# A nanobody against a winged helix-turn-helix protein

The nanobody covered a patch where a helix met neighbouring strands on its target, a winged helix-turn-helix domain-containing protein from Nitrospirota. Aromatic and aliphatic side chains lay there beside charged ones. All structures and binding outcomes described here were computed, and none was measured in the laboratory.

Target sequence: MKPRVSWDTLVRGNSEGRAMVDEQTIEDRIIETVSRSPGCLIEELALECPGLTWNQVFLAVDRLSRTGQLLLSRKGPGVYAVRVAAP

Starting nanobody: EVQLLESGGGEVQPGGSLRLSCAASGFTLSSYAMSWYRQAPGKQREWVSDISIGGLVFYAESVKGRFTISRDNAKNTLYLQMSSLRAEDTAVYYCARISDGSSLVLPVWGQGTLVTVKP

A model of the two together, with the target as the first chain:
């Protein structure tokens, strides 16, 4: 069983240097990870991306959903499953 | 100037309800992901809830099912509806504008509003 990562650690984002602003690279990692585990929860996806903060993951998922590249299924309040949208 | 102003805190009995407000000025609230945090005396500030630009909502396990985050874009205001309040919910509550992933965009915090749950 994978341990949960602290939400405070993920949300605070402790990058003190230059921005990691390559949104396309983050989005590509998210799409690749979801392709391997269709229907995973966003929380599970965040654990599968150890180099990304929670903010990076949830903002990327939100953008990809708004652009139609990911499909979200609401499983309950605050619980979303994700899959890559079909062409 | 970018500012966040929390209000709506106060004393409440266990099982009671409060609605916190976070009035944003100097920016369009719906263009950013937003959060609520809280800090009890002597403890570290802890995350409570997020709302994304697209309206996805997330909650800490300790408040799931009891708290609801929302926003009113016409009023440029973020809300936290709290219900079934417990003594351990006593804290100063802060709203925050979440960084968009750029290291040049820092989180913005309000001054906080105190919630006290008393028997």
């Amino acid at each position: 069983m994978k341990p949960r990562v602290s939400w405070d650690t993920l949300v605070r984002g402790n990058s003190e240097g230059r921005a990691m602003v390559d949104e396309q690279t983050i989005e590509d990692r998210i799409i690749e990870t979801v392709s391997r585990s269709p229907g995973c929860l966003i929380e599970e996806l965040a654990l599968e991306c150890p180099g990304l903060t929670w903010n990076q993951v949830f903002l990327a998922v939100d953008r990809l959903s708004r652009t139609g590249q990911l499909l979200l299924s609401r499983k309950g309040p605050g619980v979303y499953a994700v899959r890559v949208a079909a062409p | 100037e970018v500012q966040l102003l929390e209000s709506g805190g106060g004393e409440v009995q266990p099982g009671g309800s409060l609605r916190l407000s976070c009035a944003a000025s100097g920016f369009t609230l719906s263009s950013y992901a937003m959060s609520w945090y809280r800090q009890a005396p002597g403890k570290q500030r802890e995350w409570v809830s997020d709302i994304s630009i697209g309206g996805l909502v997330f909650y800490a396990e300790s408040v799931k099912g009891r708290f609801t985050i929302s926003r009113d874009n016409a009023k440029n205001t973020l809300y936290l509806q709290m219900s079934s309040l417990r003594a351990e919910d006593t804290a100063v509550y802060y709203c925050a504008r979440i960084s968009d992933g750029s290291s040049l965009v820092l989180p913005v915090w309000g001054q906080g509003t105190l919630v006290t749950v008393k028997p």

Residues are numbered sequentially along each chain, not by an antibody scheme. Each mutant was compared with the parent, meaning the best design up to that point.

## CDR2 between helix and strands

The first mutant, Leu56→Arg/Val57→Ala, was predicted to weaken binding greatly. In the parent, Leu56 had rested against target Asp62, Leu72 and Tyr80, while the Val57 backbone hydrogen-bonded to that tyrosine. The mutant could not be placed reliably. Alanine can still make a backbone bond, so the likelier culprit was a long, charged arginine in a partly hydrophobic site.

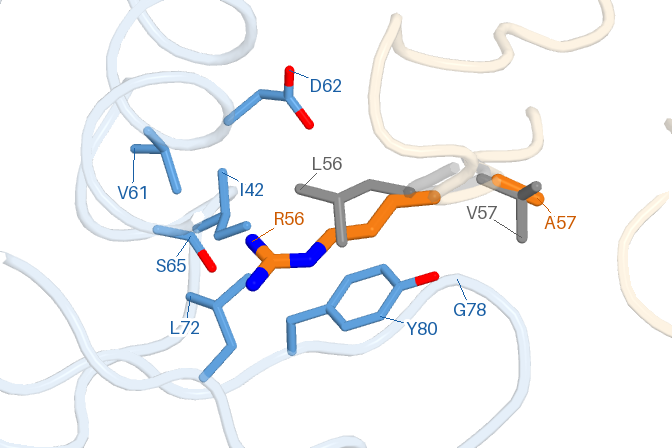
Leu56→Arg/Val57→Ala laid onto the parent's pose near target Asp62, Leu72 and Tyr80, with old side chains gray, new ones orange and target residues blue. These views use one predicted model apiece and draw its polar contacts as dashes; some don't hold up in repeat predictions, and the text doesn't count them.

Asp50→Ile/Ser52→Tyr also caused a large predicted loss. Both original residues had touched target Phe58, with Asp50 hydrogen-bonding to target Trp54 and Ser52 to target Asp62. No dependable complex emerged, perhaps because isoleucine lacks a polar side chain and tyrosine needs far more room than serine.

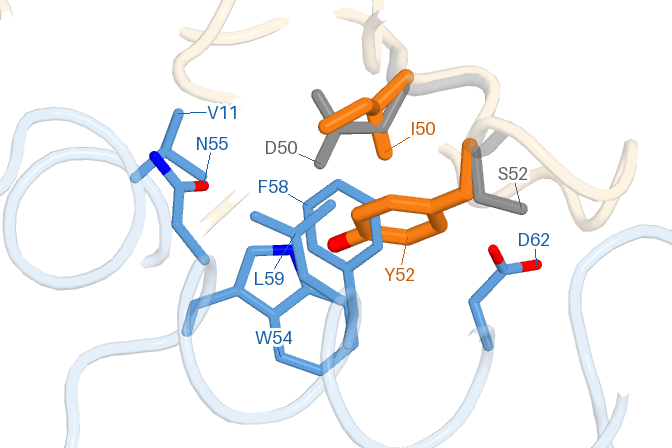
Asp50→Ile/Ser52→Tyr superimposed on the parent's pose beside target Trp54, Phe58 and Asp62.

Leu56→Tyr alone sharply weakened modelled binding and left the nanobody's position uncertain. The space between target Asp62, Leu72 and Tyr80 apparently suited a branched aliphatic group better than a longer, rigid ring with a polar tip.

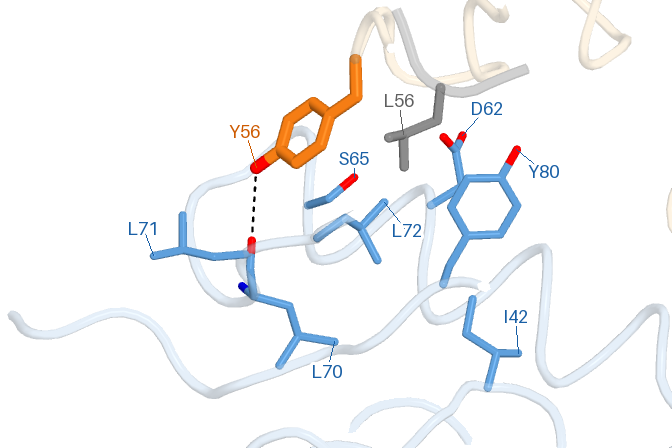
Leu56→Tyr among target Asp62, Leu72 and Tyr80.

With Asp50→His/Gly54→Ser/Val57→Ile, predicted binding fell steeply. Binder Gly54 had offered a backbone hydrogen bond to target Asp62, so all three changes enlarged hydrogen-bonding residues. Crowding was plausible, but without a trustworthy structure no single change could be blamed.

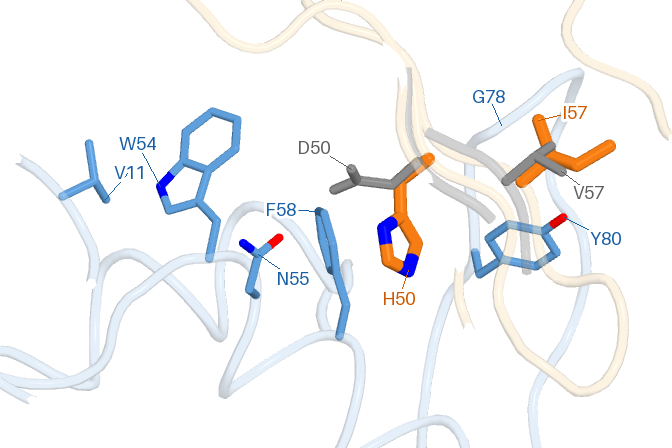
Asp50→His and Val57→Ile with target Trp54, Phe58 and Tyr80.

## The CDR3 edge and the helix face

Gly101→Ser was predicted to strengthen binding, and this mutant became the parent. The glycine had only grazed target Met20 and Leu59, and the serine made similarly faint contact with target Gln56. These contacts did not explain the gain, although replacing glycine may have steadied the loop.

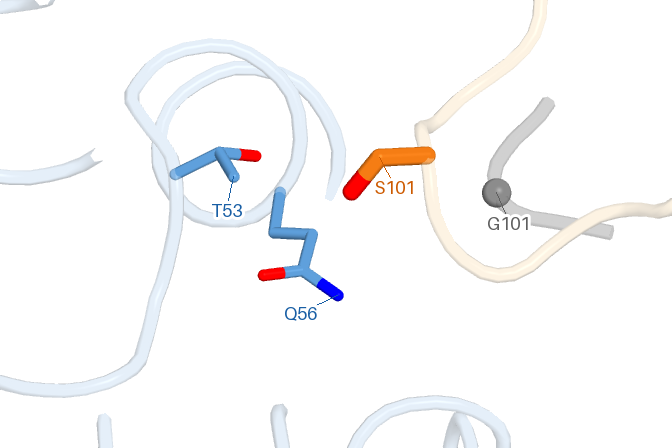
Gly101→Ser near target Thr53 and Gln56, with the old binder laid onto the new pose.

Asp50→His/Ser102→Asn made computed binding much weaker, with no well-defined complex. Binder Ser102 had merely brushed target Met20, whereas Asp50 had engaged target Trp54 and Phe58. Suspicion therefore fell mainly on the bulkier histidine.

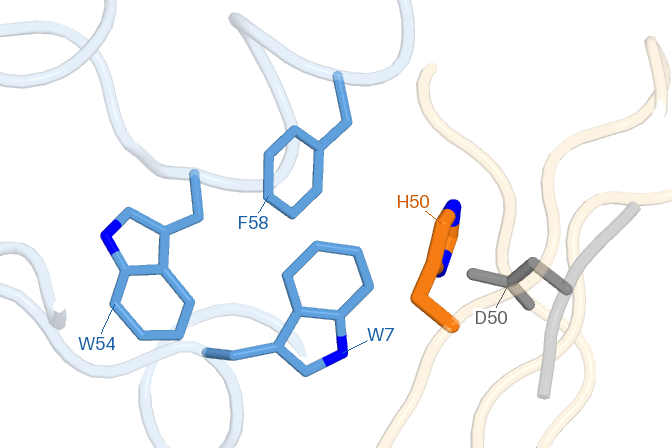
Asp50→His beside target Trp7, Trp54 and Phe58.

A large predicted loss followed Ser52→Thr/Val57→Ile, and the binding geometry was unresolved. Each change added just one carbon. Binder Ser52 had fitted against target Phe58 and Asp62, where an extra methyl might have misaligned its hydrogen bond, though the isoleucine could also have contributed.

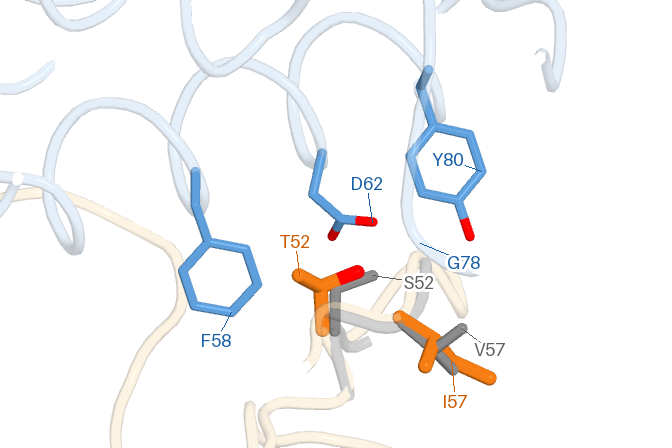
Ser52→Thr/Val57→Ile overlaid on the parent's pose with target Phe58, Asp62 and Tyr80.

Asp50→Thr/Ile51→Phe strengthened predicted binding, and both changes were carried forward. The nanobody shifted, and Thr50 hydrogen-bonded to target Asn55 instead of Trp54. Binder Tyr37 also bonded to Asn55, binder Trp47 met target Phe58, and binder Ala33 moved from that ring to target Leu59. In exchange, binder Ser52 left target Phe58, and the binder's own Phe58 left target Trp54. Position 51 had no persistent target contact before or after, so any contribution from it was probably indirect.

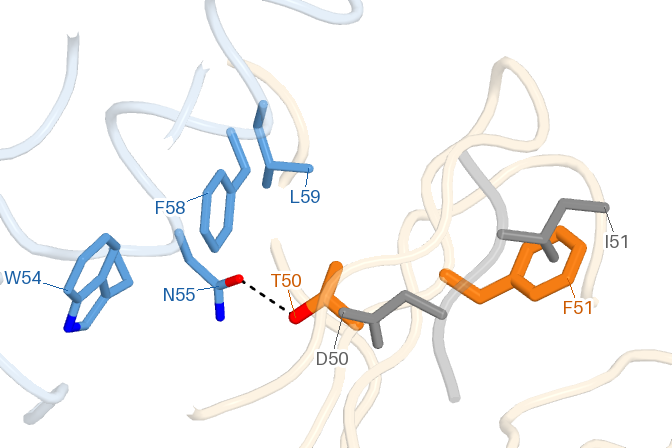
Asp50→Thr/Ile51→Phe with target Trp54, Asn55, Phe58 and Leu59.

Thr50→His/Gly54→Ser/Ser102→Gly was predicted to weaken binding severely. His50 leaned on target Phe58 but lacked threonine's bond to target Asn55, and position 102 lost a backbone bond to target Glu23. As the nanobody moved, its Ala33, Ile53 and Ser101 parted from target Leu59, Arg66 and Glu23, respectively. Ser54 kept the backbone bond to target Asp62 and added another through its side chain, evidently too little compensation.

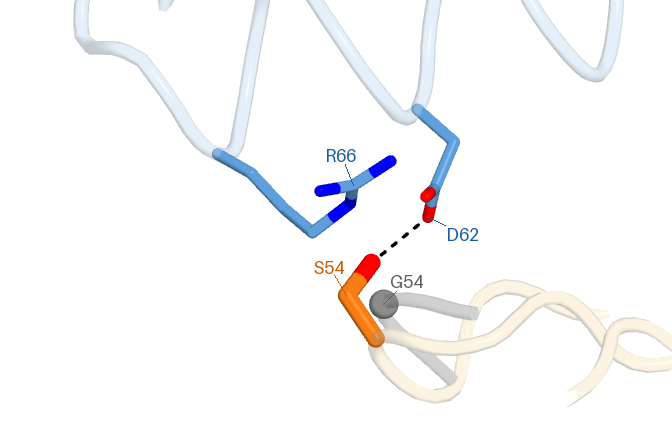
Gly54→Ser next to target Asp62 and Arg66.

For Gly54→Lys/Phe58→Met, expected binding was far weaker, and no reliable arrangement was found. Binder Phe58 had nestled among target Ile42, Phe58 and Tyr80. Flexible methionine may have filled that aromatic site poorly, while lysine may have disturbed the backbone's approach to target Asp62.

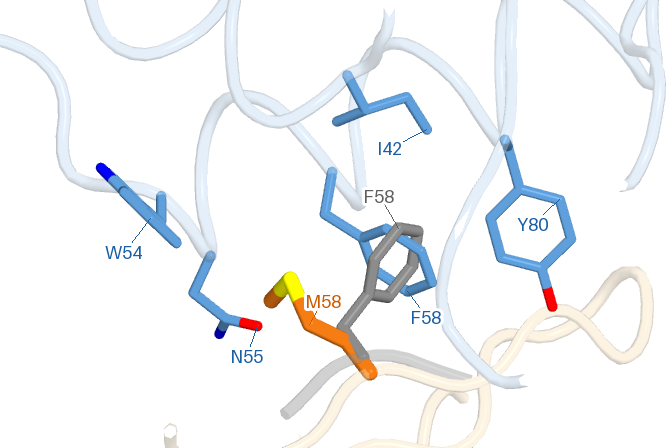
Binder Phe58→Met among target Ile42, Trp54, Phe58 and Tyr80.

## Around target Trp54 and Asn55

Thr50→Asp/Leu104→Gly/Pro107→Asp was predicted to strengthen binding and supplied the next parent. Asp50 regained its contacts with target Trp54 and Phe58 and formed a salt bridge with target Arg12. The nanobody shifted again: its Ala33 and Ser52 returned to target Phe58 and its Phe58 to target Trp54, while the contacts that Ala33, Tyr37 and Trp47 had gained alongside Thr50 disappeared.

In CDR3, Gly104 made a backbone hydrogen bond to target Asn55, where leucine had made no lasting contact. Position 107 still had no steady partner. Both the salt bridge and the backbone bond may have helped, but the three changes were not separated.

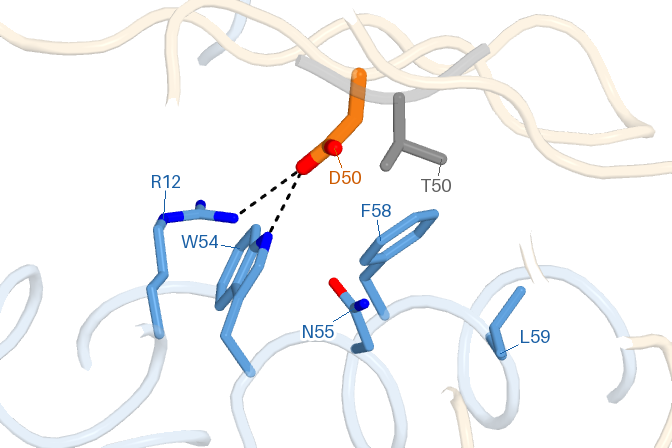
Thr50→Asp with target Arg12, Trp54, Asn55 and Phe58.

Ala33→Val/Leu56→Lys/Ser103→Tyr greatly reduced predicted binding, leaving no credible placement. Binder Ala33 had lain against target Phe58, and Ser103 had skimmed target Thr53 and Gln56. Added bulk at either position could have interfered, as could a charge in leucine's place beside target Leu72 and Tyr80.

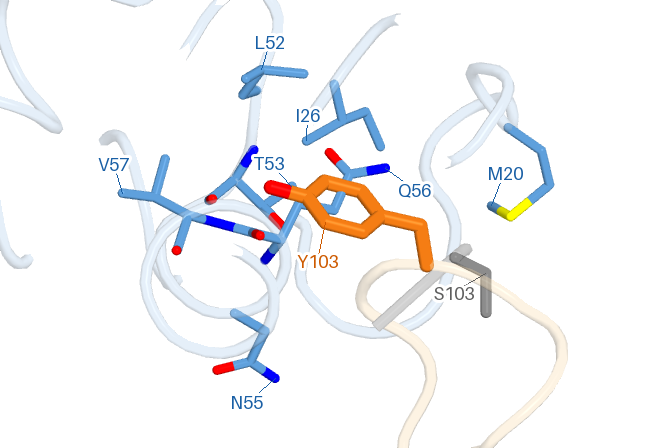
Ser103→Tyr laid onto the parent's pose near target Met20, Thr53 and Gln56.

On its own, Gly104→Thr was predicted to weaken binding drastically. The complex was too uncertain to show what became of the backbone bond to target Asn55. Since leucine had not made that bond either, it may have required glycine's small size or backbone freedom.

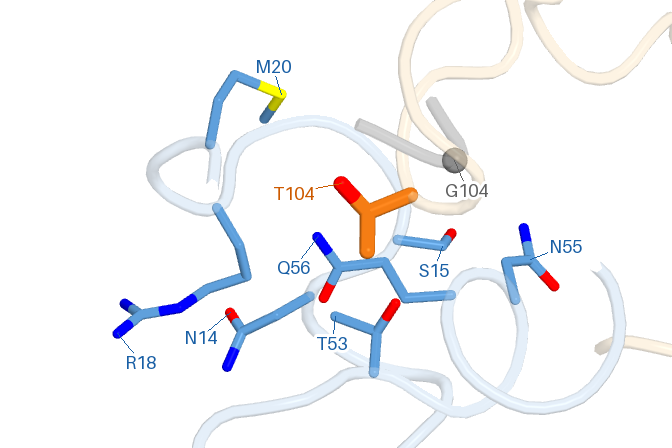
Gly104→Thr superimposed on the parent's pose near target Thr53, Asn55 and Gln56.

Modelled binding dropped heavily with Asp50→Glu/Gly54→His/Ser102→Thr, and the nanobody sat in a different orientation. Glu50 formed a salt bridge with target Arg74 and hydrogen bonds to target Gly78 and Tyr80, while His54 met target Asn55 and Phe58. Thr102 retained none of serine's contacts with target Val21, Glu23 and Gln56. The new interactions seemingly did not repay the loss of the parent's fit.

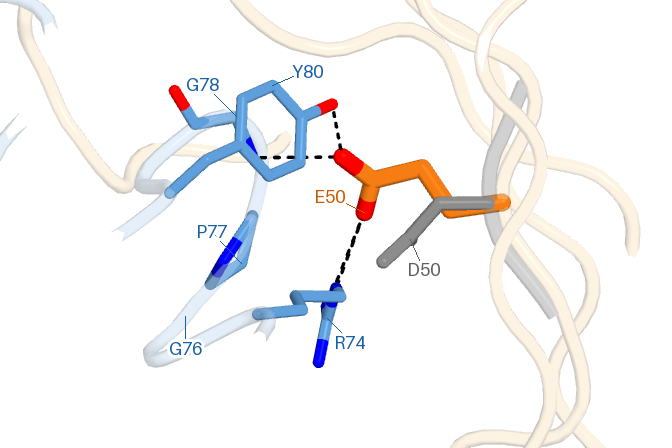
Asp50→Glu near target Arg74, Gly78 and Tyr80, with the old binder laid onto the new pose.

## The rim and the aromatic centre

Ser103→Thr left predicted binding essentially unchanged, so the parent was kept. Threonine, like serine, lightly touched target Thr53 and Gln56, and it also just reached target Ala19. This peripheral site appeared to have room for a methyl group without rewarding it.

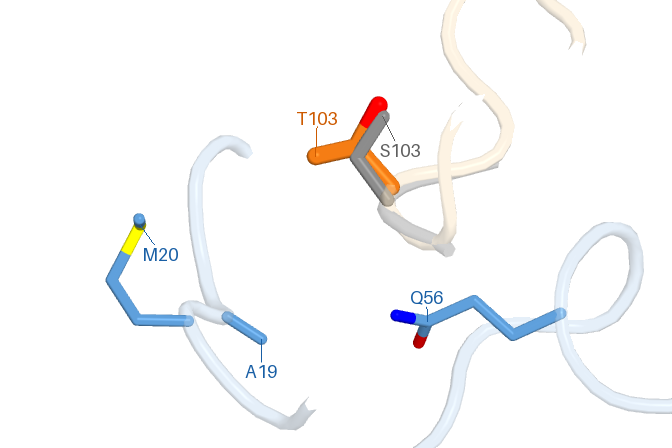
Ser103→Thr beside target Ala19, Met20 and Gln56.

Ala33→Thr/Leu106→Gln gave much weaker computed binding and no settled structure. As with valine earlier, a branched side chain at position 33 may have crowded target Phe58. Binder Leu106 had made only glancing contact with target Asn55, but a role in shaping CDR3 could not be excluded.

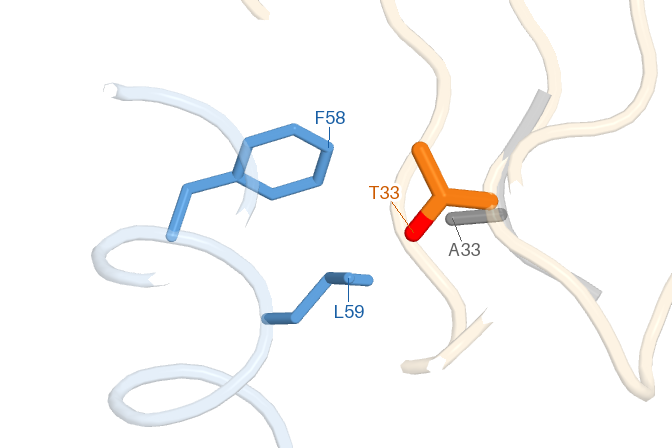
Ala33→Thr overlaid on the parent's pose beside target Phe58 and Leu59.

The single binder change Phe58→Tyr was predicted to weaken binding greatly. The phenylalanine had been surrounded by target Ile42, Trp54, Phe58 and Tyr80, and the mutant could not be positioned with confidence. A reasonable inference was that this hydrophobic site offered the added hydroxyl neither space nor a partner.

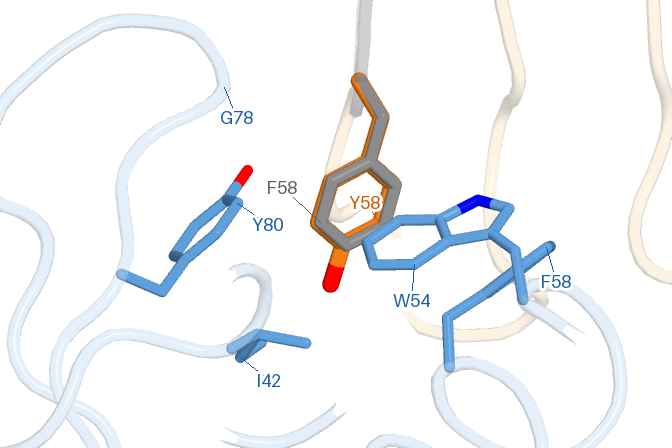
Binder Phe58→Tyr among target Ile42, Trp54, Phe58 and Tyr80.

Asp50→Ile by itself produced a steep predicted loss. Isoleucine still touched target Phe58 but could form neither the salt bridge to target Arg12 nor the hydrogen bond to target Trp54. In the shifted complex, binder Leu56 reached target Phe58, but binder Ala33 and Phe58 lost that ring, and the latter also lost target Ile42. Hydrophobic contact alone seemed insufficient at position 50.

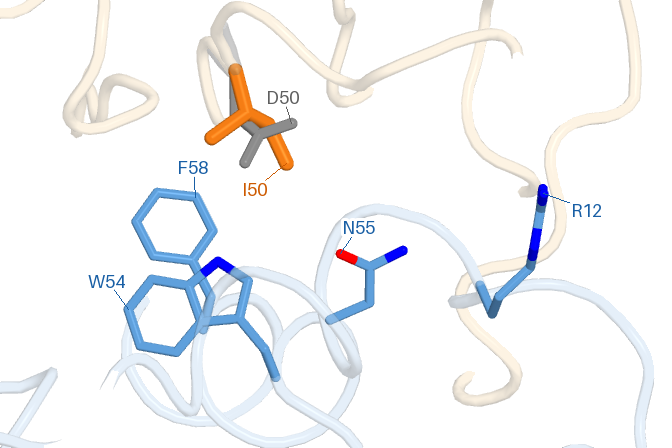
Asp50→Ile with target Arg12, Trp54, Asn55 and Phe58.

## The interface as a whole

The best design differed from the start by Ile51→Phe/Gly101→Ser/Leu104→Gly/Pro107→Asp, with position 50 back at aspartate. It was predicted to bind far more strongly than the starting nanobody, through a confidently modelled interface.

Final nanobody: EVQLLESGGGEVQPGGSLRLSCAASGFTLSSYAMSWYRQAPGKQREWVSDFSIGGLVFYAESVKGRFTISRDNAKNTLYLQMSSLRAEDTAVYYCARISDSSSGVLDVWGQGTLVTVKP

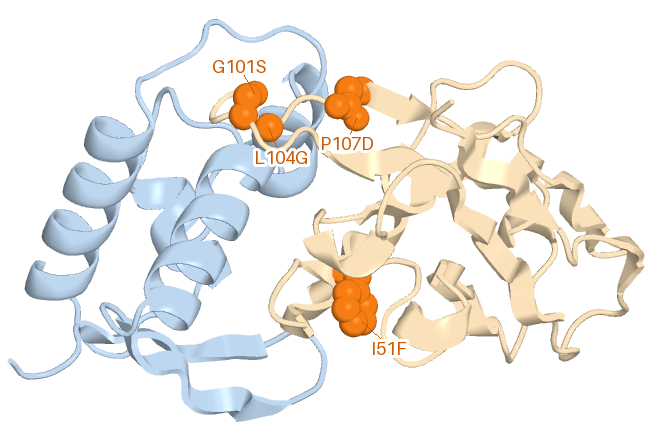
The whole final complex, with the target pale blue, the binder pale orange and side chains that differ from the start as orange spheres.

The predictions favored an interface carried mainly by CDR2. Binder position 58 called for phenylalanine in the target's aromatic cluster, and position 56 for leucine beside target Leu72 and Tyr80. Position 50 suited a short hydrogen-bonding side chain: threonine served in one setting, while aspartate engaged both target Arg12 and Trp54 in the best design. Small residues at binder positions 33, 52 and 54 also appeared preferable along the helix bearing target Phe58 and Asp62, although none was varied alone.

In CDR3, the predictions favored serine at 101 and glycine at 104, with serine or threonine acceptable at 103. Binder Ser102 supplied hydrogen bonds to target Val21 and Gln56. Further support came from binder Ile53 on target Arg66 and binder Ile98 on target Phe58, and from the framework, where Trp47 lay against target Asp8 and Arg12 and Lys64 paired with target Glu43.

The clearest things to avoid were tyrosine at binder position 56 or 58, isoleucine at 50 and threonine at 104. Combined changes also argued, less directly, against histidine or glutamate at 50, positive charge at 56 and added bulk facing the helix.